The binder covered a largely helical patch on the tyrosine-protein phosphatase domain of CDC14C, a dual specificity phosphatase from Symphalangus syndactylus. Aliphatic and aromatic side chains lay there among a few charged ones, beside a short stretch of strand and loop.

Target sequence: GDLNWIIPDRFIAFCGPHSRARLESGYHQHSPETYIQYFKNRNVTTIIRLNKKMYDAKCFTDAGFDHHDLFFADGSSPTDAIVKGFLDICENAEGAIAVHCKAGLGRTGTLIACYIMKHYRMTAAETIAWVRICRPGLVIGPQQQFLVMKQTSLWLEGDYF

The binder was a 126-residue nanobody, which at first had no reliably modelled placement on the target.

Starting sequence: EVQLLESGGGEVQPGGSLRLSCAASGFTFSKYLMSWYRQAPGKQREWVSTIISAGLSKYAESVKGRFTISRDNAKNTLYLQMSSLRAEDTAVYYCAALSVDLPLDGLFSLGGADYWGQGTLVTVKP

Predicted structure:
């Protein structure tokens, strides 16, 4: 499937699966089952879904993964509650975390960027550059300015973590 | 004037190790993504590894597990520790720097850099 590691052994960004494998808009859409063995082999323990429910989370939870829903609108910036929820889940995860939205680009990149800014004390510009090196297309349009605006608060949170 | 000066290249037997260094001057080192590239004779320059100021690193699949990139921001120096060297690692290795203070609406080109060194030759003997 379409996936990239953003932080080695810690974060995967991937394209959102569907309950049936199919082609849509010229791209293969994989079922959750496609990822289970790969994620187990790489010590992924947590799946975070940021888009609408296109598959039953039991596909992952029956296989032993923690699965969390943190929906927010395609192309938008997350609320503070969504950011806090994402960070709380990731900071309590024992293994690697796999994060997806529809394409695994905008929403996914934005939240992973928040984690990086907090825990690596990176600027928004450094973080956006890094995540785009790992997976071209991460963080779209208004999400760039959102990350700039969140930098100081995330750094403060990281300093006390 | 910006300078990137590579050193540490040389001849080595298969399975051997080398450590490359790149001394940087003329810019604020901590504000740059630092990378290694290599160019084998008759081939296109290829990306080897990148490290950001905070220490996150990424590697080309062909070198993952064998090469380690690092940087010392206090000494303005970039390093590449190469181990388990193979004949296909023979190349001129280049140090490269990319500013991250550029406008966020810009396009990042993979393989692009603001500054390049002159290169250091690594030869892995047959």
């Amino acid at each position: 499937g379409d996936l990239n590691w953003i932080i080695p052994d810690r974060f995967i960004a991937f394209c959102g699966p569907h309950s049936r494998a199919r082609l849509e808009s010229g791209y293969h859409q994989h079922s959750p089952e496609t990822y289970i063995q790969y994620f187990k082999n790489r010590n992924v323990t947590t799946i975070i879904r940021l888009n609408k429910k296109m598959y039953d989370a039991k596909c992952f939870t029956d296989a032993g993964f923690d699965h969390h829903d943190l929906f927010f609108a395609d192309g938008s910036s997350p609320t503070d509650a969504i950011v806090k929820g994402f960070l709380d889940i990731c900071e309590n995860a024992e293994g690697a975390i796999a994060v997806h939205c529809k394409a695994g680009l905008g929403r996914t990149g934005t939240l992973i960027a928040c984690y990086i800014m907090k825990h690596y004390r990176m600027t928004a510009a450094e973080t956006i550059a890094w995540v785009r090196i790992c997976r071209p297309g991460l963080v779209i349009g208004p999400q760039q300015q959102f990350l700039v605006m969140k930098q100081t608060s995330l750094w403060l949170e990281g300093d006390y973590f | 004037e910006v300078q990137l000066l590579e050193s540490g290249g040389g001849e080595v037997q298969p399975g051997g190790s080398l450590r490359l260094s790149c001394a940087a001057s003329g810019f604020t080192f901590s504000k740059y993504l630092m990378s290694w590239y290599r160019q084998a004779p008759g081939k296109q320059r290829e990306w080897v590894s990148t490290i950001i100021s905070a220490g996150l690193s990424k590697y080309a699949e062909s070198v993952k597990g064998r090469f380690t990139i690092s940087r010392d921001n206090a000494k303005n120096t970039l390093y590449l520790q190469m181990s388990s060297l193979r004949a296909e690692d023979t190349a001129v290795y280049y140090c490269a720097a990319l500013s991250v203070d550029l406008p966020l609406d810009g396009l990042f080109s993979l393989g692009g850099a603001d500054y390049w060194g002159q290169g250091t030759l690594v030869t892995v003997k047959p």

Numbering ran sequentially along each chain and followed no antibody scheme. All structures and effects on binding were computed, reflecting a structure predictor's judgment of the interface rather than any measurement.

## Mutant 1: positions 57 and 100

With S to F at position 57 and V to K at position 100, predicted affinity rose. The binder took a definite pose, with F57 in CDR2 against target P8 and K100 in CDR3 against target E126. This mutant alone could not separate the two changes, and both entered the working design.

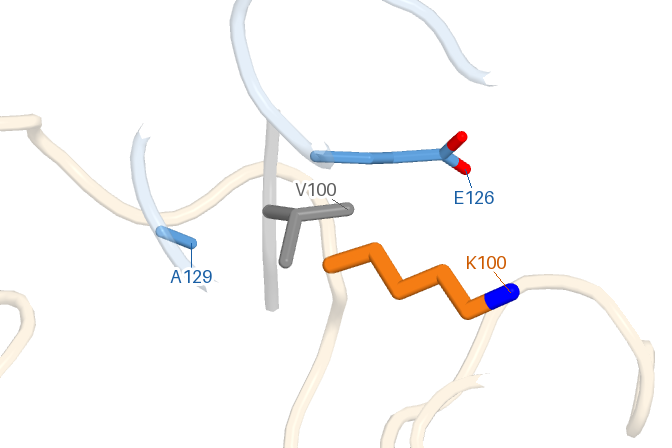
V to K at position 100, with the old side chain gray, the new one orange, and target E126 and A129 blue. Each close-up shows one of several predicted models, with close polar atoms joined by dashes; the text counts only contacts that most of the models share.

## Mutant 2: position 57

F to S at position 57 was predicted to be severely damaging. Without the ring against target P8, the pose became uncertain even though binder K100 remained. Aromatic faces stack well on proline, which probably explained the need for F57.

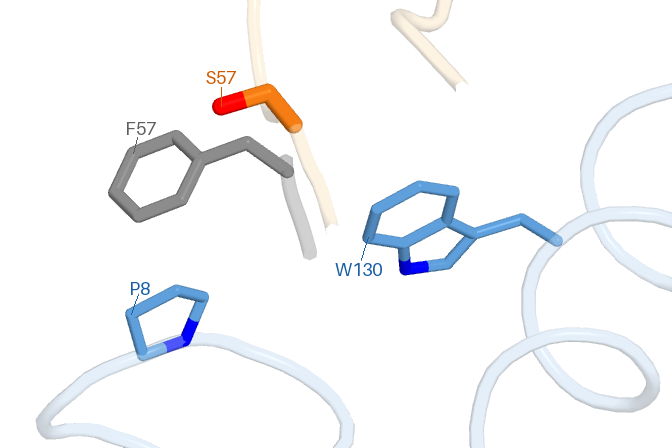
F to S at position 57, with target P8 and W130.

## Mutant 3: position 56

L to T at position 56 came out far behind in the prediction. Leucine had nestled among target I7, Y120, M122 and W130, whereas threonine left no dependable pose. It was probably too short and polar for this hydrophobic cluster.

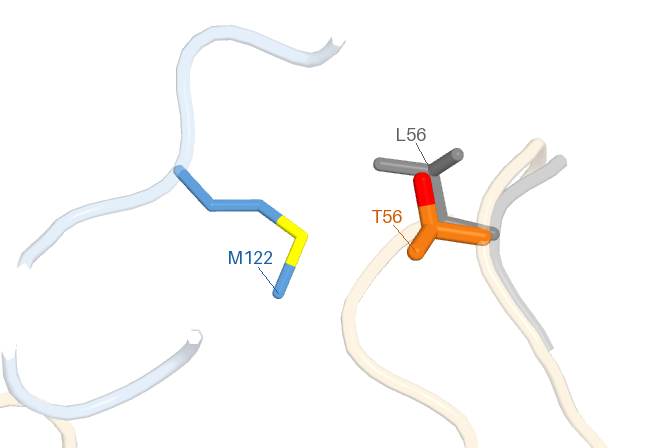
L to T at position 56 near target M122, with the old binder laid onto the new pose.

## Mutant 4: position 52

I to W at position 52 was predicted to be tolerated, without gain. Isoleucine had touched target M122 and W130; tryptophan met Y120, M122 and E126. Binder L33 and T50 now reached target W130, perhaps compensating. The working design kept isoleucine.

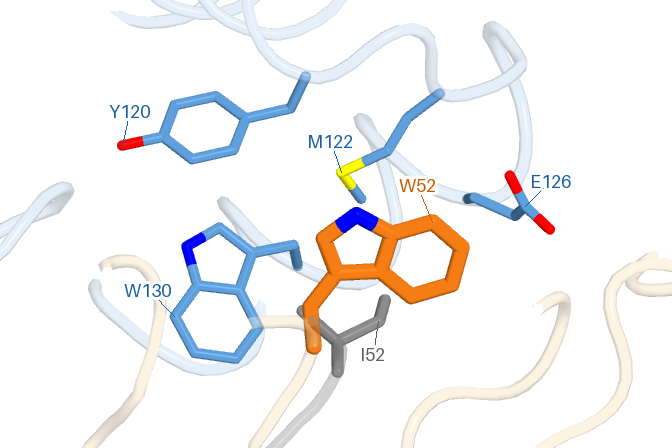
I to W at position 52, with target Y120, M122, E126 and W130.

## Mutant 5: position 100

K to V at position 100 was favored by the calculation and carried forward. Both side chains lay against target E126, so the contacts offered no clear reason. Lysine's opposite charge evidently brought no net advantage, leaving binder F57 responsible for the gain in mutant 1.

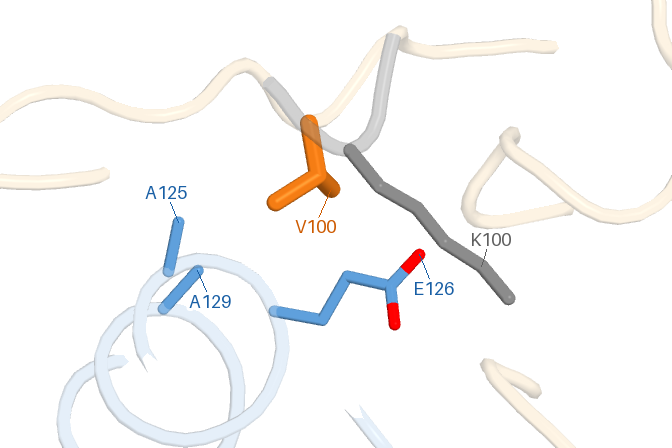
K to V at position 100, with target A125, E126 and A129.

## Mutant 6: position 108

After F to W at position 108, the modelled interface deteriorated. Phenylalanine had covered target A129 and I133, but the larger ring found no lasting partner. Binder L107 took over those contacts, while binder D101 approached target E126, a possibly costly pairing of negative charges.

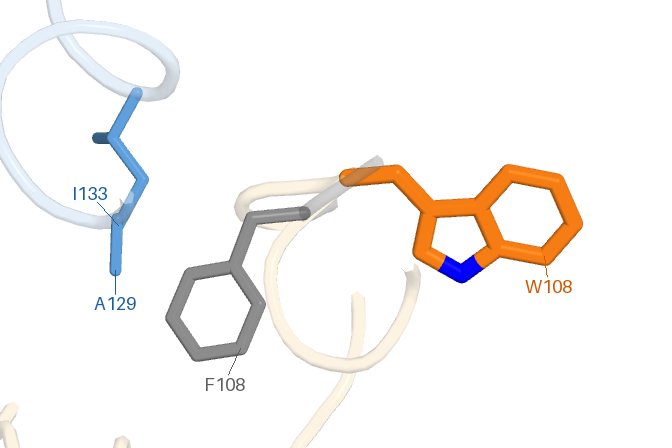
F to W at position 108, with target A129 and I133.

## Mutant 7: position 107

L to H at position 107 left predicted affinity about level and was not kept. Leucine had only grazed target R132 and G137, and histidine similarly skimmed P136 and G137. Side-chain chemistry seemed to matter little at this fringe.

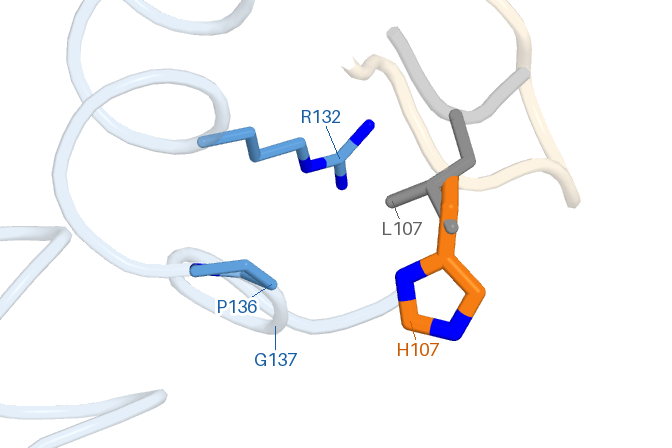
L to H at position 107, with target R132, P136 and G137.

## Mutant 8: position 108

F to R at position 108 came out roughly even in the prediction, so phenylalanine stayed. Like tryptophan, arginine lost hold of target A129 and I133, so that loss alone could not explain mutant 6. The difference may have been that binder D101 did not crowd target E126 here.

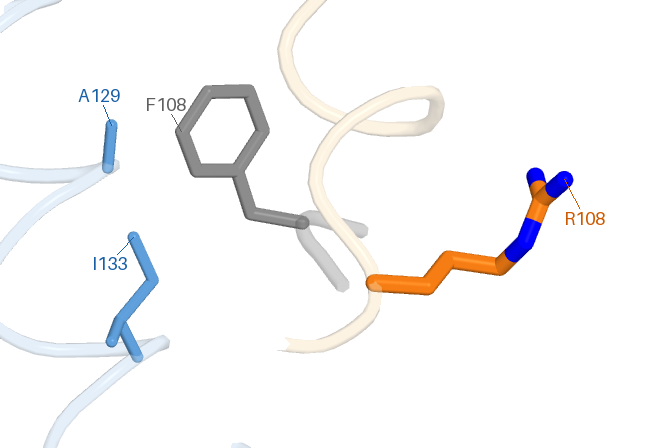
F to R at position 108, with target A129 and I133.

## Mutant 9: positions 105 and 106

Together, D to L at position 105 and G to W at position 106 were neutral in the calculation and were not retained. Aspartate and glycine had brushed target Q144 and R132, respectively. Leucine settled on target A129, while tryptophan made no consistent contact. Binder F108 and L110 left target A129 and I133, suggesting an even exchange.

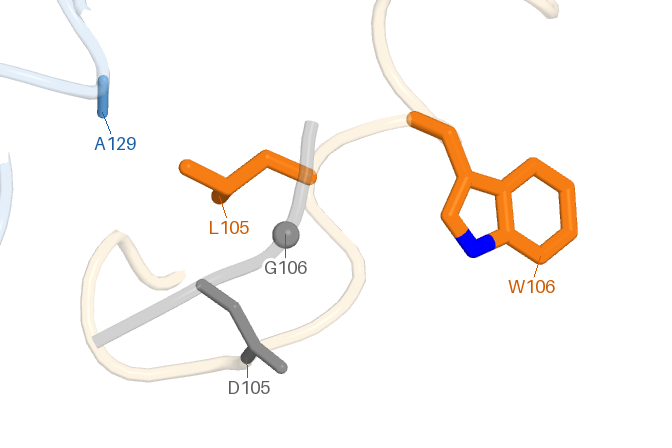
D to L at position 105 and G to W at position 106, with target A129 and the old binder overlaid on the new pose.

## Mutant 10: position 58

Predicted affinity hardly moved with K to L at position 58, and lysine remained. Lysine had rested on target C134; leucine also reached W130 and I133. The broader hydrophobic contact brought no computed benefit, for reasons that were unclear.

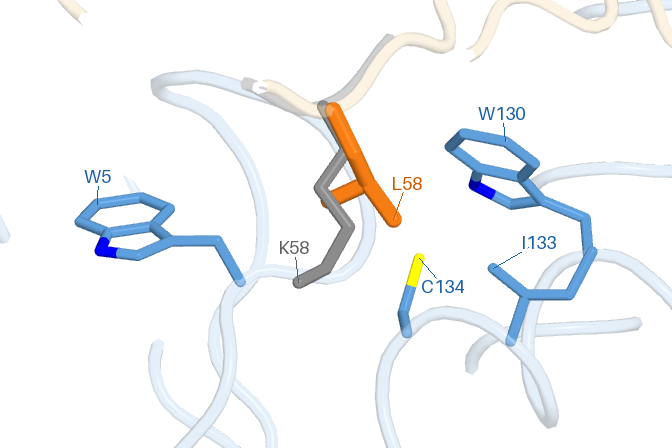
K to L at position 58, with target W5, W130, I133 and C134.

## Mutant 11: position 55

G to Y at position 55 was disfavored by the calculation. Glycine had lightly touched target I7, P8 and Y120. Tyrosine leaned on target Y120, but binder L56 lost that contact, and binder F108 and L110 lost packing too. The ring may have disturbed the surrounding fit.

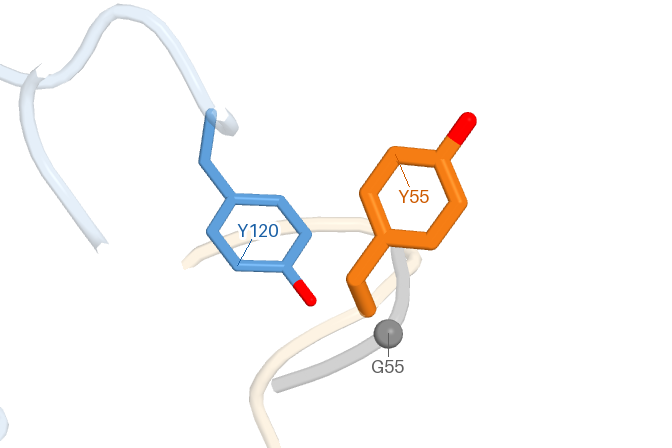
G to Y at position 55, with target Y120.

## Mutant 12: position 103

With P to V at position 103, the modelled interface improved greatly, and valine joined the working design. Proline had made no persistent contact, whereas valine sat against target A129 and I133. Binder V100 gained target A125, and binder L104 replaced F108 on target A129. A compact hydrophobic group, on a backbone freed from proline's ring, probably let CDR3 fit the helix better.

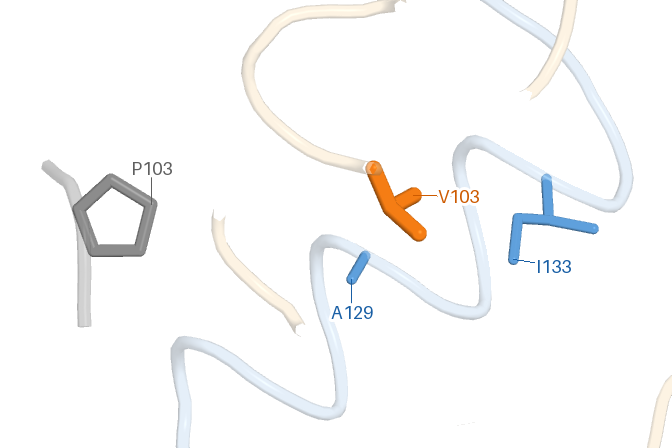
P to V at position 103 near target A129 and I133, with the old binder superimposed on the new pose.

## Mutant 13: positions 58 and 100

K to R at position 58, combined with V to I at position 100, made predicted affinity fall sharply. Arginine kept the contact lysine now had with target W130 and added C134. Isoleucine stayed on target E126 but traded A125 for A129. Neither change could be blamed from this pair alone.

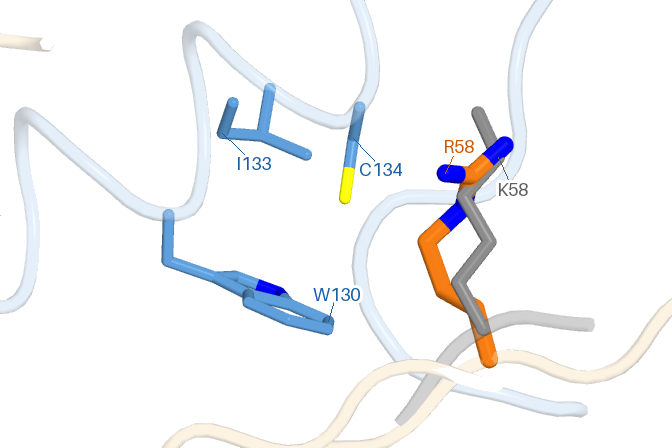
K to R at position 58, with target W130, I133 and C134.

## Mutant 14: position 55

G to W at position 55 came out behind in the prediction. The ring pressed on target Y120, which glycine had merely skirted, while binder V100, V103 and L104 lost target A125, I133 and I128, respectively. As with tyrosine, bulk here appeared to unsettle packing elsewhere.

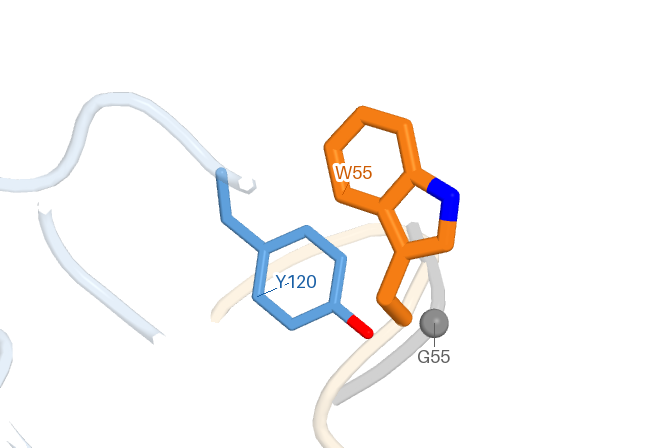
G to W at position 55, with target Y120.

## Mutant 15: position 103

The calculation disfavored V to I at position 103. Both residues touched target A129 and I133, so the contacts did not explain the decline. The extra carbon may have fitted less comfortably against the helix.

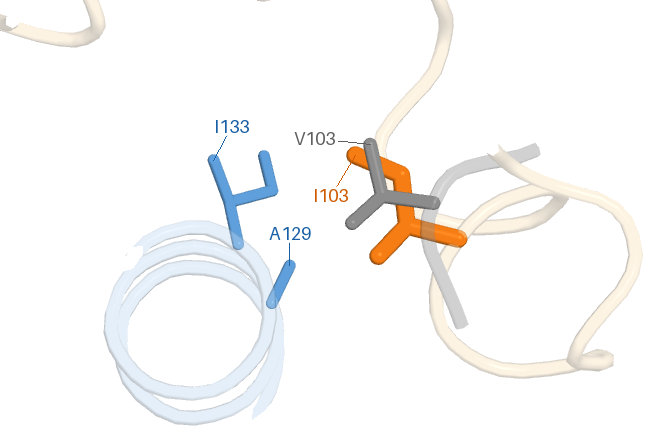
V to I at position 103, with target A129 and I133.

## Mutant 16: position 52

After I to L at position 52, the modelled interface deteriorated badly. Isoleucine in the working design now spanned target M122, E126 and W130, and leucine missed E126. The tolerated tryptophan had also reached that glutamate, so shape and reach may have mattered more than size.

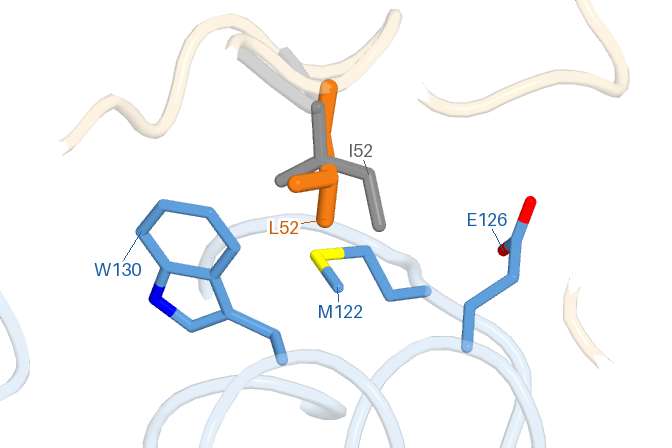
I to L at position 52, with target M122, E126 and W130.

## Mutant 17: position 100

V to I at position 100 was predicted to be highly damaging. Isoleucine retained target E126 but lost A125, and binder I52 came off target M122. This change could thus have accounted for mutant 13. Since lysine also trailed valine, the site probably suited a short side chain.

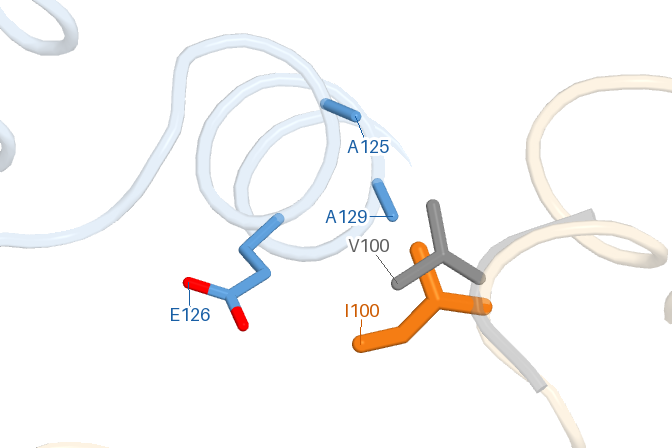
V to I at position 100, with target A125, E126 and A129.

## The resulting design

Mutant 12 was the best overall, far ahead of the start in the prediction. It differed from the start by S to F at position 57 and P to V at position 103, and its interface was modelled with confidence.

Final sequence: EVQLLESGGGEVQPGGSLRLSCAASGFTFSKYLMSWYRQAPGKQREWVSTIISAGLFKYAESVKGRFTISRDNAKNTLYLQMSSLRAEDTAVYYCAALSVDLVLDGLFSLGGADYWGQGTLVTVKP

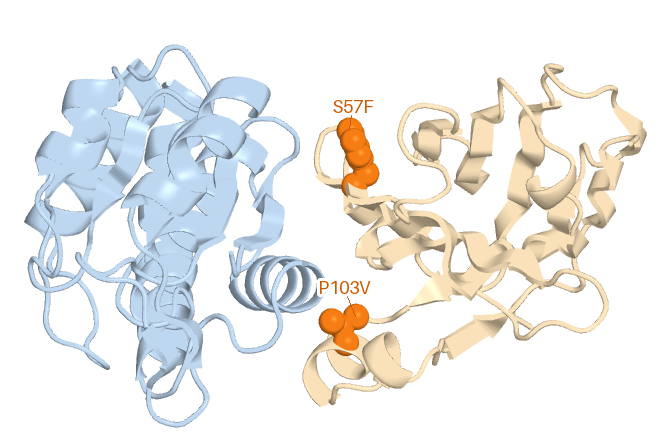
The whole final complex, with the target pale blue, the binder pale orange, and side chains differing from the start as orange spheres.

The predictions favored closely fitted hydrophobic side chains on two binder loops. In CDR2, these were aromatic F57 on target P8, L56 among target I7, Y120, M122 and W130, and I52 across target M122, E126 and W130. In CDR3, they were compact valines, V100 on target A125 and E126 and V103 on target A129 and I133, flanked by binder L104 and F108.

Binder positions 58 and 105 to 107 accepted some variation. The calculations argued against small polar residues at 56 or 57, large rings in place of G55, leucine at 52, tryptophan at 108, and lengthening either valine by even one carbon.